# A nanobody against an ArnR1-like winged helix-turn-helix protein

The surface this nanobody covers centers on a helix where oily side chains lie among charged ones, with loops nearby. It belongs to an ArnR1-like winged helix-turn-helix domain-containing protein from Spirosoma, and the sequence shown may be just one domain of it. All structures and outcomes here are computed, and none comes from a binding experiment.

Target sequence: MIITFAQYCILTATYNGATASEVQCKTTLNPLMINFYLNELLKSGFVMIVEQKNTEPLRYEVSELGLIYIEDYERANPELVIRRATYEAGKQ

Starting nanobody: EVQLQASGGGLVQPGGSLRLSCAASGITVSAVIMSWYRQAPGKQREVVATILRNGSLHYQDSVEGRFTISRDMAKNTVYLQMNSLKPEDTAVYFCNALRVDNGRVSYWGQGTQVTVSS

Co-folded model of the target and the binder:
């Protein structure tokens, strides 16, 4: 299955765990679409819910299967890999 | 140094079978995510089959039921058993190891050609 750019953005945003609100902030995607995309990715097995306290927002994390699809997307779109590596190095 | 050595490609008739092998060194095949990819002429490389670290198997829809990914821990080798081969399975096949324990690092084997001629 080929993933879309929106799905790619959400998968990468959940790499170390993220709430739906954190995904919204990280991706700048349409907020109305964030929960729809997360639910679809959960159903496909590309993200999983990380165990949390009952009173806290759900946290999503990309699954190992999701990581394969990130790699596939980035190989097809090498411009994204260069941009992200620069961003990650700059954040440290 | 991580090395992946893919082999087992060849020319077969439609309906035939082939078994690809990917011998790994420098990593343990159960400690990484192992995948087979293929690239047909004029097309993008695509994931075909994946075995996760916990042993879970995942397949592209077009090969499910015909292809089986497996690993042999004693030989540190991953296999792709390809049955009921079709002309559209013609491609160069690559094995991939994805290490995820500290960031994401991908290692590729050299391709092995599979040709299914009618």

Residues are numbered sequentially along each chain, not by an antibody scheme. Every change is in the nanobody, whose binding loops are CDR1, CDR2 and CDR3. Each variant is compared with the parent sequence, meaning the best design so far.

## 1. What does Ile33Leu do in CDR1?

Prediction: The variant ranks higher and becomes the parent sequence. Leu33 rests against the target's Glu64 and Ile68, just as isoleucine does, and the nanobody's Thr50 now reaches Ile68 as well. Leucine is equally oily but branches farther from the backbone, which may let it and its neighbors settle better against the helix.

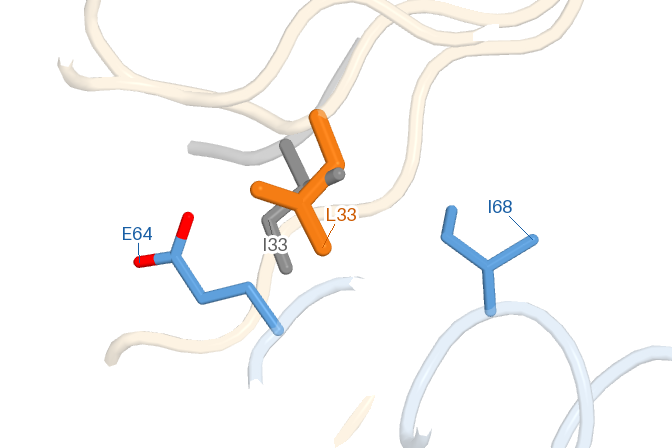
Ile33Leu is shown with the old side chain in gray, the new one in orange and the target's Glu64 and Ile68 in blue. These views use one predicted model apiece and draw its polar contacts as dashes; a bond that most other predictions lack is treated as absent in the text.

## 2. How does Leu52Met + Arg53Lys fare in CDR2?

Prediction: Predicted binding is reduced, so the parent sequence stays. Leu52 lies against the target's Glu64, whereas methionine contacts Leu65 instead. Lys53 keeps arginine's packing and salt bridge with Glu64, but the backbone hydrogen bond is gone. A looser hold on this glutamate may be the cost, though neither change can be blamed separately.

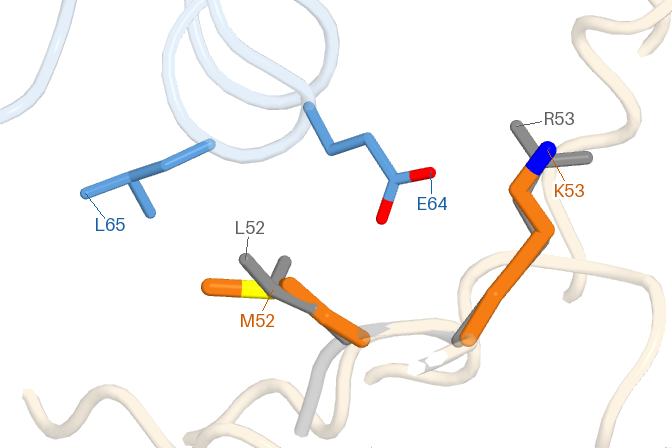
Leu52Met and Arg53Lys are shown with the target's Glu64 and Leu65.

## 3. What follows from Leu33Gly + His58Phe + Arg104Gly, one in each CDR?

Prediction: The calculation strongly disfavors this variant, and it is dropped. In the parent sequence, Leu33 covers the target's Glu64 and Ile68, His58 touches Leu65, and Arg104 forms salt bridges with Glu71 and Glu74. The variant cannot be placed reliably on the target. The glycines remove substantial side chains and may loosen their loops, but the share of each change is unknown.

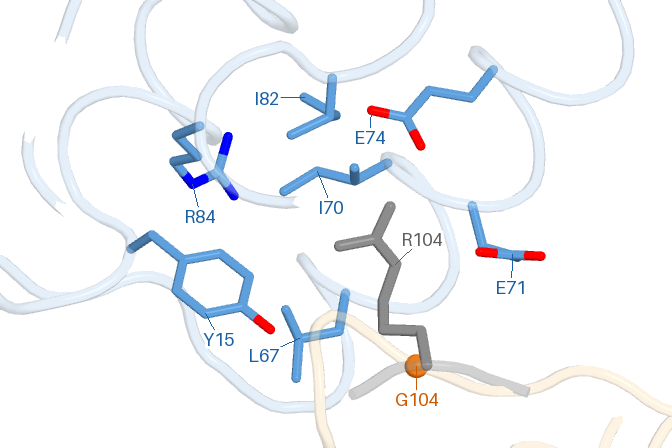
Arg104Gly is shown with the variant laid onto the earlier pose, near target residues including Leu67, Glu71, Glu74 and Arg84.

## 4. What about Leu52Gly + Ser106Asn, in CDR2 and CDR3?

Prediction: This variant ranks much lower and is not kept. Gly52 only grazes the target's Glu64, where leucine fits against it. Asn106 hydrogen-bonds to the target's Glu71, which serine scarcely reaches, and the nanobody's Tyr37 gains a hydrogen bond to Asp72. The new polar contacts may be too little to repay lost packing and a more flexible CDR2.

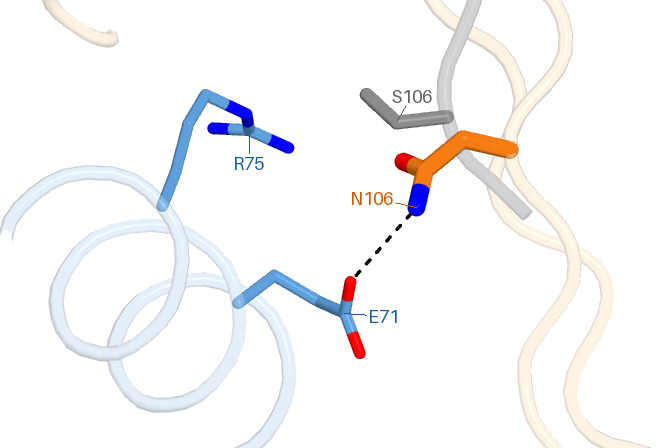
Ser106Asn is shown with the target's Glu71 and Arg75.

## 5. How does CDR2 respond to Thr50Val + Leu52Val?

Prediction: The pair is expected to enhance affinity, and both changes are carried forward. Thr50 contacts only the target's Ile68, while Val50 reaches Leu65 too. Valine has a methyl group in place of threonine's hydroxyl, which should suit these oily partners. Val52, though smaller than leucine, still rests on the target's Glu64.

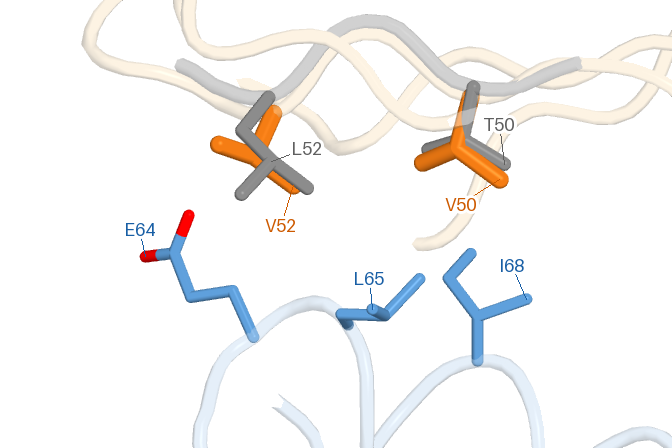
Thr50Val and Leu52Val are shown with the target's Glu64, Leu65 and Ile68.

## 6. What is the effect of Thr28Ile + Val50Thr, in CDR1 and CDR2?

Prediction: The variant is predicted to bind more weakly and is set aside. Position 28 makes no lasting contact with the target as either residue. Thr50 keeps the target's Ile68 but gives up Leu65, and the nanobody's Gln44 loses touch with the target's Ile2. The contacts point toward position 50, although this pair cannot settle the matter.

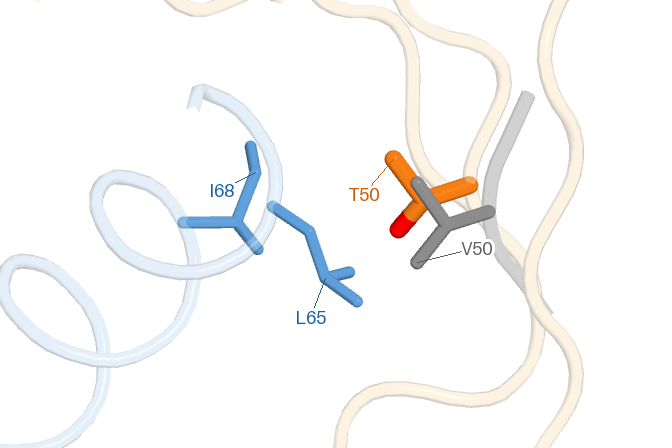
Val50Thr is shown with the target's Leu65 and Ile68.

## 7. What happens with Arg53Ile in CDR2?

Prediction: Predicted binding is greatly reduced, and Arg53 stays. Arginine engages the target's Glu64 through packing, a salt bridge and a backbone hydrogen bond. With isoleucine, no trustworthy binding arrangement emerges. A short, uncharged side chain cannot pair with the glutamate, and so large an effect from a single change suggests that Arg53 anchors the nanobody.

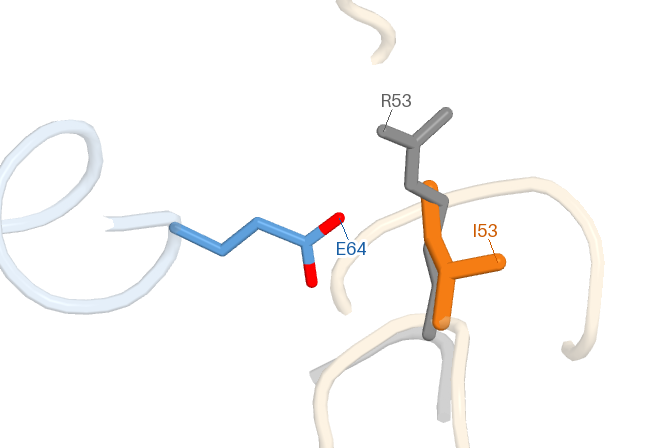
Arg53Ile is shown with the target's Glu64.

## 8. What does Gly103Ser do in CDR3?

Prediction: It ranks lower, so glycine is retained. Neither residue holds a steady contact with the target, and the interface offers no explanation. Glycine can adopt backbone angles that are difficult for other residues, and the loop may rely on that freedom.

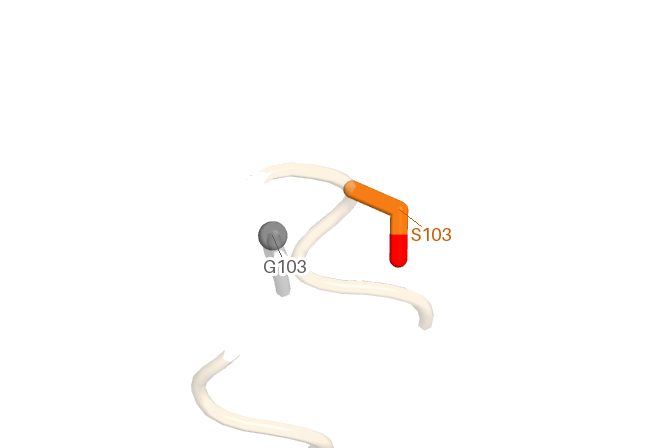
Gly103Ser is shown with no target residue close enough to be drawn.

## 9. How does Val50Thr fare by itself in CDR2?

Prediction: The change is expected to reduce affinity, and Val50 remains. Threonine again touches the target's Ile68 without reaching Leu65. Because the two side chains are almost the same shape, this isolated comparison suggests that the site prefers a fully nonpolar group. It also supports a role for Val50 in the gain of variant 5.

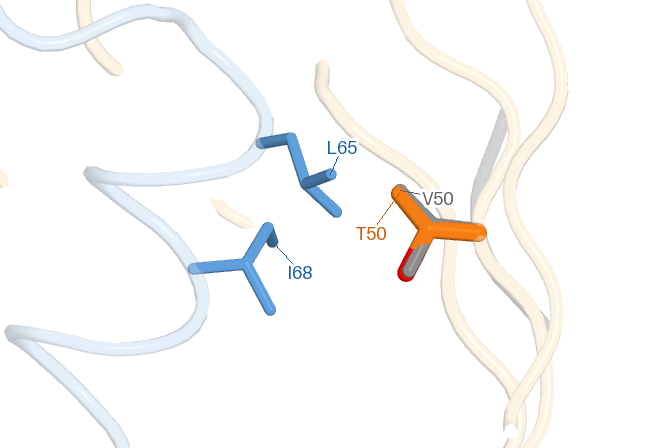
Val50Thr is shown beside the target's Leu65 and Ile68.

## 10. What comes of Ser35Val + Arg104Leu + Val105Ile, in CDR1 and CDR3?

Prediction: Predicted binding is improved, and all three changes enter the parent sequence. Val35 packs against the target's Ile68, which serine only brushes. Leu104 trades arginine's salt bridges with the target's Glu71 and Glu74 for close contact with Leu67, Ile70, Glu71 and Arg84. Position 105 has no stable target contact before or after.

Elsewhere, the nanobody's Tyr37 and Ser106 gain hydrogen bonds to the target's Arg75 and Glu71, respectively, while its His58 leaves Tyr69. Better burial of nonpolar surface plausibly outweighs the lost salt bridges, but the credit belongs to the changes as a group.

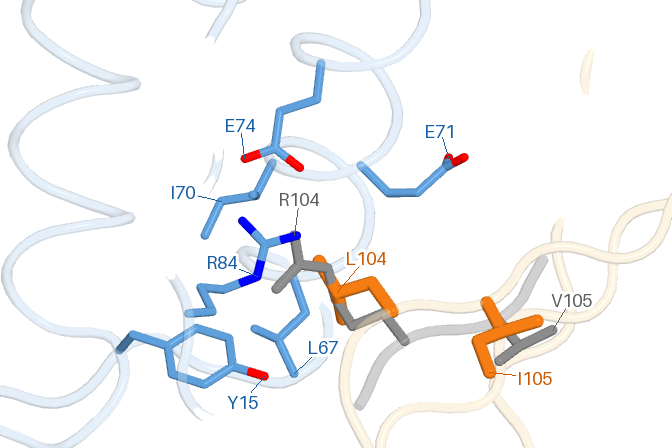
Arg104Leu and Val105Ile are shown with the old nanobody laid onto the new pose, near target residues including Leu67, Ile70, Glu71 and Arg84.

## 11. How does Leu104Lys play out in CDR3?

Prediction: The variant is predicted to bind far more weakly and is discarded. Lysine forms salt bridges with the target's Glu71 and Glu74 and touches Tyr87, but abandons leucine's packing around Leu67 and Ile70. The nanobody's Tyr37 and Ser106 lose their hydrogen bonds, while its His58 gains one to the target's Tyr69. Charge pairing seems a poor substitute for filling this partly oily site.

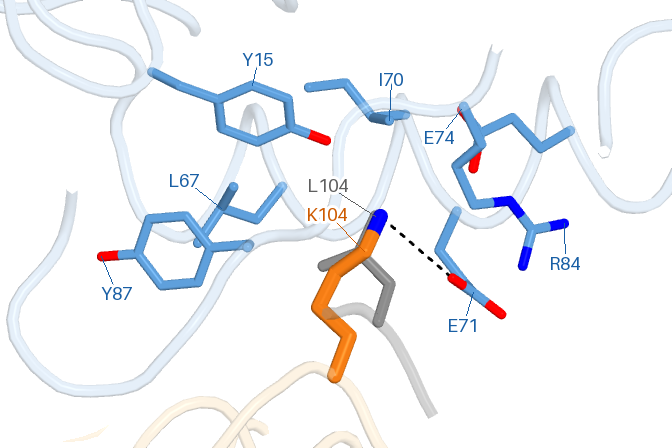
Leu104Lys is shown with target residues including Leu67, Ile70, Glu71, Glu74 and Tyr87.

## 12. What is the result of Gly103Tyr in CDR3?

Prediction: The calculation disfavors it, leaving the parent sequence as it is. Gly103 now just skims the target's Tyr15, whereas tyrosine lies against Thr86. The nanobody's Asn102 gains a hydrogen bond to the target's Glu88, and its Gln44 loses contact with Ile2. As with serine, the cost may lie in loop shape, which the added contacts do not appear to offset.

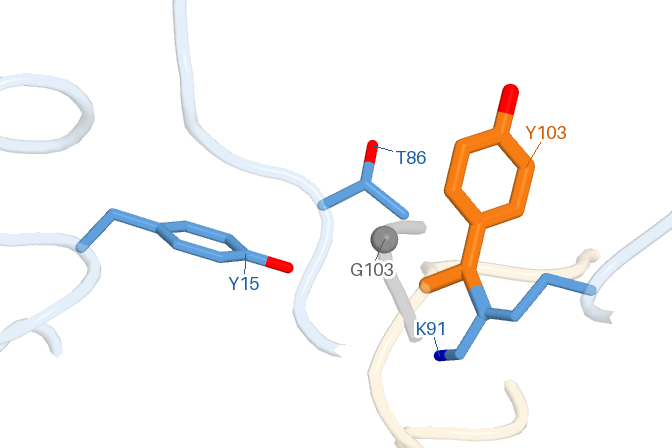
Gly103Tyr is shown with the target's Tyr15, Thr86 and Lys91.

## 13. What does Leu104Asn do in CDR3?

Prediction: It ranks far lower, and leucine stays. Asparagine hydrogen-bonds to the target's Tyr15 but loses the packing against Leu67, Ile70, Glu71 and Arg84. The nanobody's Ser106 switches its hydrogen bond from Glu71 to Arg75, Tyr37 loses its own, and His58 gains one to Tyr69. Asparagine resembles leucine in outline, so its polarity is the likely mismatch.

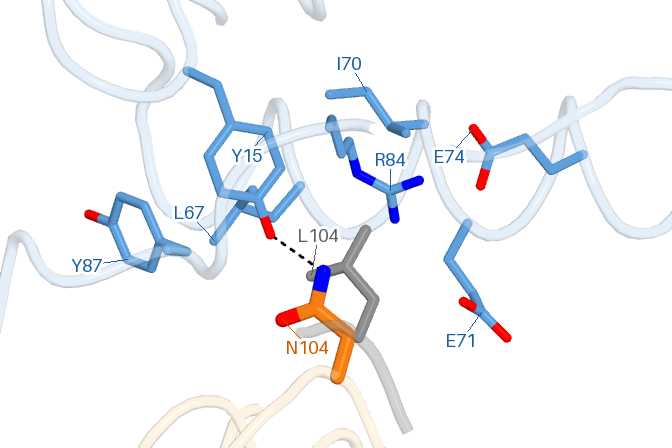
Leu104Asn is shown with target residues including Tyr15, Leu67, Ile70, Glu71 and Arg84.

## 14. How does CDR3 respond to Val100Ala + Leu104Met + Ser106Asn?

Prediction: A large drop in affinity is expected, and none of the changes is kept. Val100 sits against the target's Leu67, while alanine hardly reaches Leu67 or Tyr87. Met104 keeps the target's Leu67 and Glu71 and adds Tyr15, but lets go of Ile70 and Arg84. Asn106 preserves serine's hydrogen bond to Glu71.

The nanobody's His58 gains contact with the target's Tyr69, and its Gln44 leaves Ile2. Thinner packing around Leu67 and Ile70 is a plausible cause, though the changes are not separated.

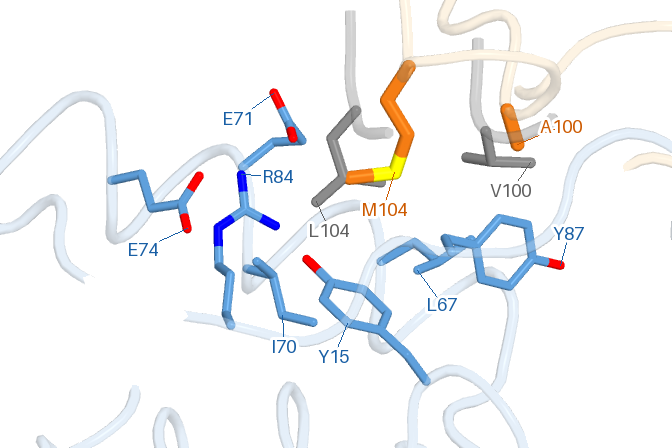
Val100Ala and Leu104Met are shown with target residues including Tyr15, Leu67, Ile70, Glu71 and Tyr87.

## 15. What follows from Val50Thr + Val52Leu + Leu104Arg, in CDR2 and CDR3?

Prediction: This return to starting residues ranks lower and is not adopted. Thr50 loses the target's Leu65, while Leu52 contacts Glu64 as valine does. Arg104 touches the target's Leu67 and regains salt bridges with Glu71 and Glu74, but no longer packs against Ile70 or Arg84. The hydrogen bonds from the nanobody's Tyr37 and Ser106 also disappear. Val50Thr is unfavorable alone, so arginine's share is uncertain.

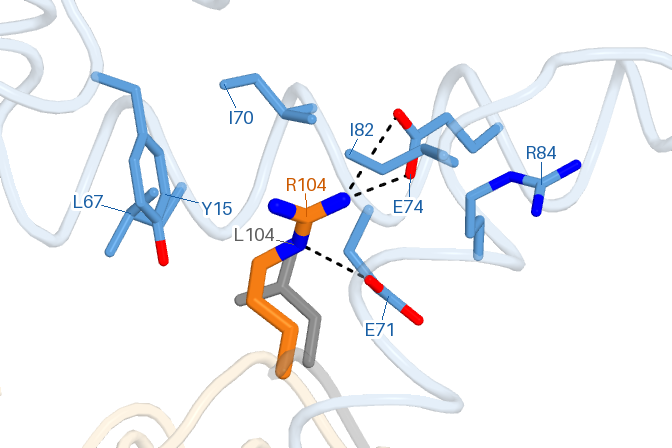
Leu104Arg is shown with target residues including Leu67, Ile70, Glu71, Glu74 and Arg84.

## 16. What happens with Leu98Asn + Gly103Asp + Ser106Arg in CDR3?

Prediction: Predicted binding is sharply reduced, so the parent sequence stands. Leu98 spans the target's Ile68 and Glu71, but asparagine keeps only Ile68. Asp103 makes no steady contact, losing glycine's light touch on Tyr15. Arg106 replaces serine's hydrogen bond to Glu71 with a salt bridge to the target's Asp72, close to the like-charged Arg75.

The nanobody shifts: its Val35 and Val50 leave Ile68, and its Tyr37 bonds to Asp72 instead of Arg75. Together, the changes seem to unseat the nonpolar center of the interface.

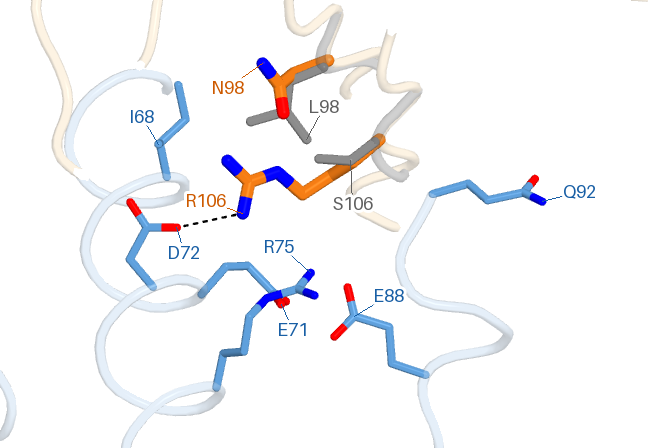
Leu98Asn and Ser106Arg are shown with the old nanobody laid onto the new pose, near target residues including Ile68, Glu71, Asp72 and Arg75.

## 17. What is the effect of Leu104Ile in CDR3?

Prediction: The variant is predicted to bind more weakly and is not kept. Isoleucine lies against the target's Tyr15 instead of Leu67, Ile70, Glu71 and Arg84. The hydrogen bonds of the nanobody's Tyr37, His58 and Ser106 rearrange as they do with Asn104. The penalty is smaller than for lysine or asparagine, suggesting that nonpolar character helps but that leucine's branching fits the site better.

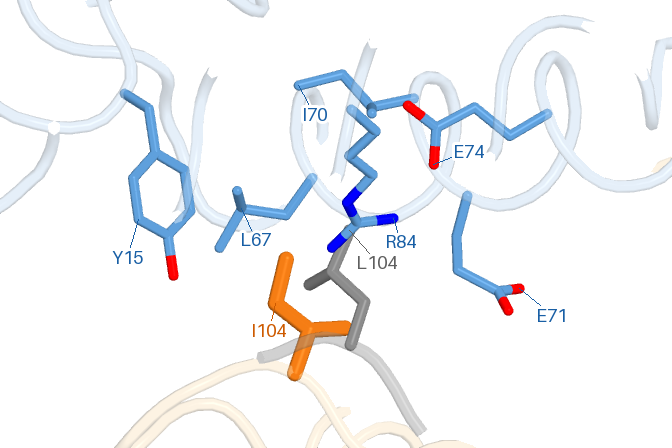
Leu104Ile is shown with target residues including Tyr15, Leu67, Ile70, Glu71 and Arg84.

## Which design ranks highest overall?

Variant 10 does, carrying Ile33Leu + Ser35Val + Thr50Val + Leu52Val + Arg104Leu + Val105Ile relative to the start. It ranks far above the starting nanobody, and its interface is modelled with confidence.

Final nanobody: EVQLQASGGGLVQPGGSLRLSCAASGITVSAVLMVWYRQAPGKQREVVAVIVRNGSLHYQDSVEGRFTISRDMAKNTVYLQMNSLKPEDTAVYFCNALRVDNGLISYWGQGTQVTVSS

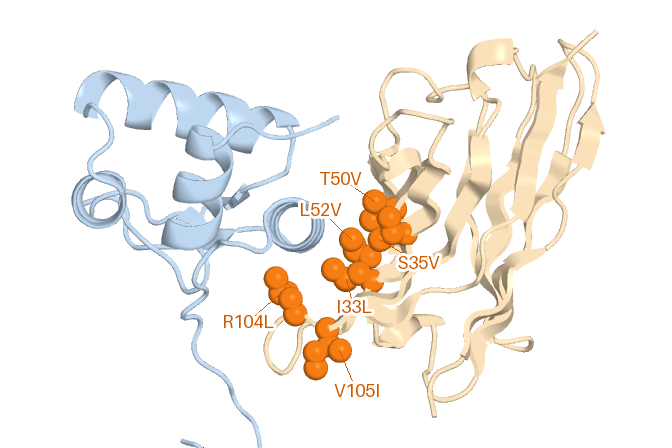
The whole final complex is shown with the target in pale blue, the nanobody in pale orange and the side chains that differ from the start as orange spheres.

## What does this target want from a binder?

The predictions favor close nonpolar packing along the target's helix. The nanobody's Leu33, Val35, Val50 and Leu98 gather around the target's Ile68, with Val50 also reaching Leu65 and Val100 covering Leu67. At position 104 they favor leucine, which fits among the target's Leu67, Ile70, Glu71 and Arg84. Single changes support Leu33, Val50 and Leu104 directly, while the evidence for Val35, Leu98 and Val100 comes from combinations.

The clearest case for a charge is the nanobody's Arg53, paired with the target's Glu64 and flanked by packing from Val52. Hydrogen bonds from the nanobody's Tyr37 to Arg75 and Ser106 to Glu71 accompany the best design, and glycine is preferred at position 103, perhaps for loop shape.

The calculation disfavors isoleucine at 53, threonine at 50, serine or tyrosine at 103, and lysine, asparagine or isoleucine at 104. Combinations that cut packing residues down to glycine or alanine also rank much lower. Above all, the predictions argue against giving up well-fitted nonpolar contacts for an extra salt bridge or hydrogen bond.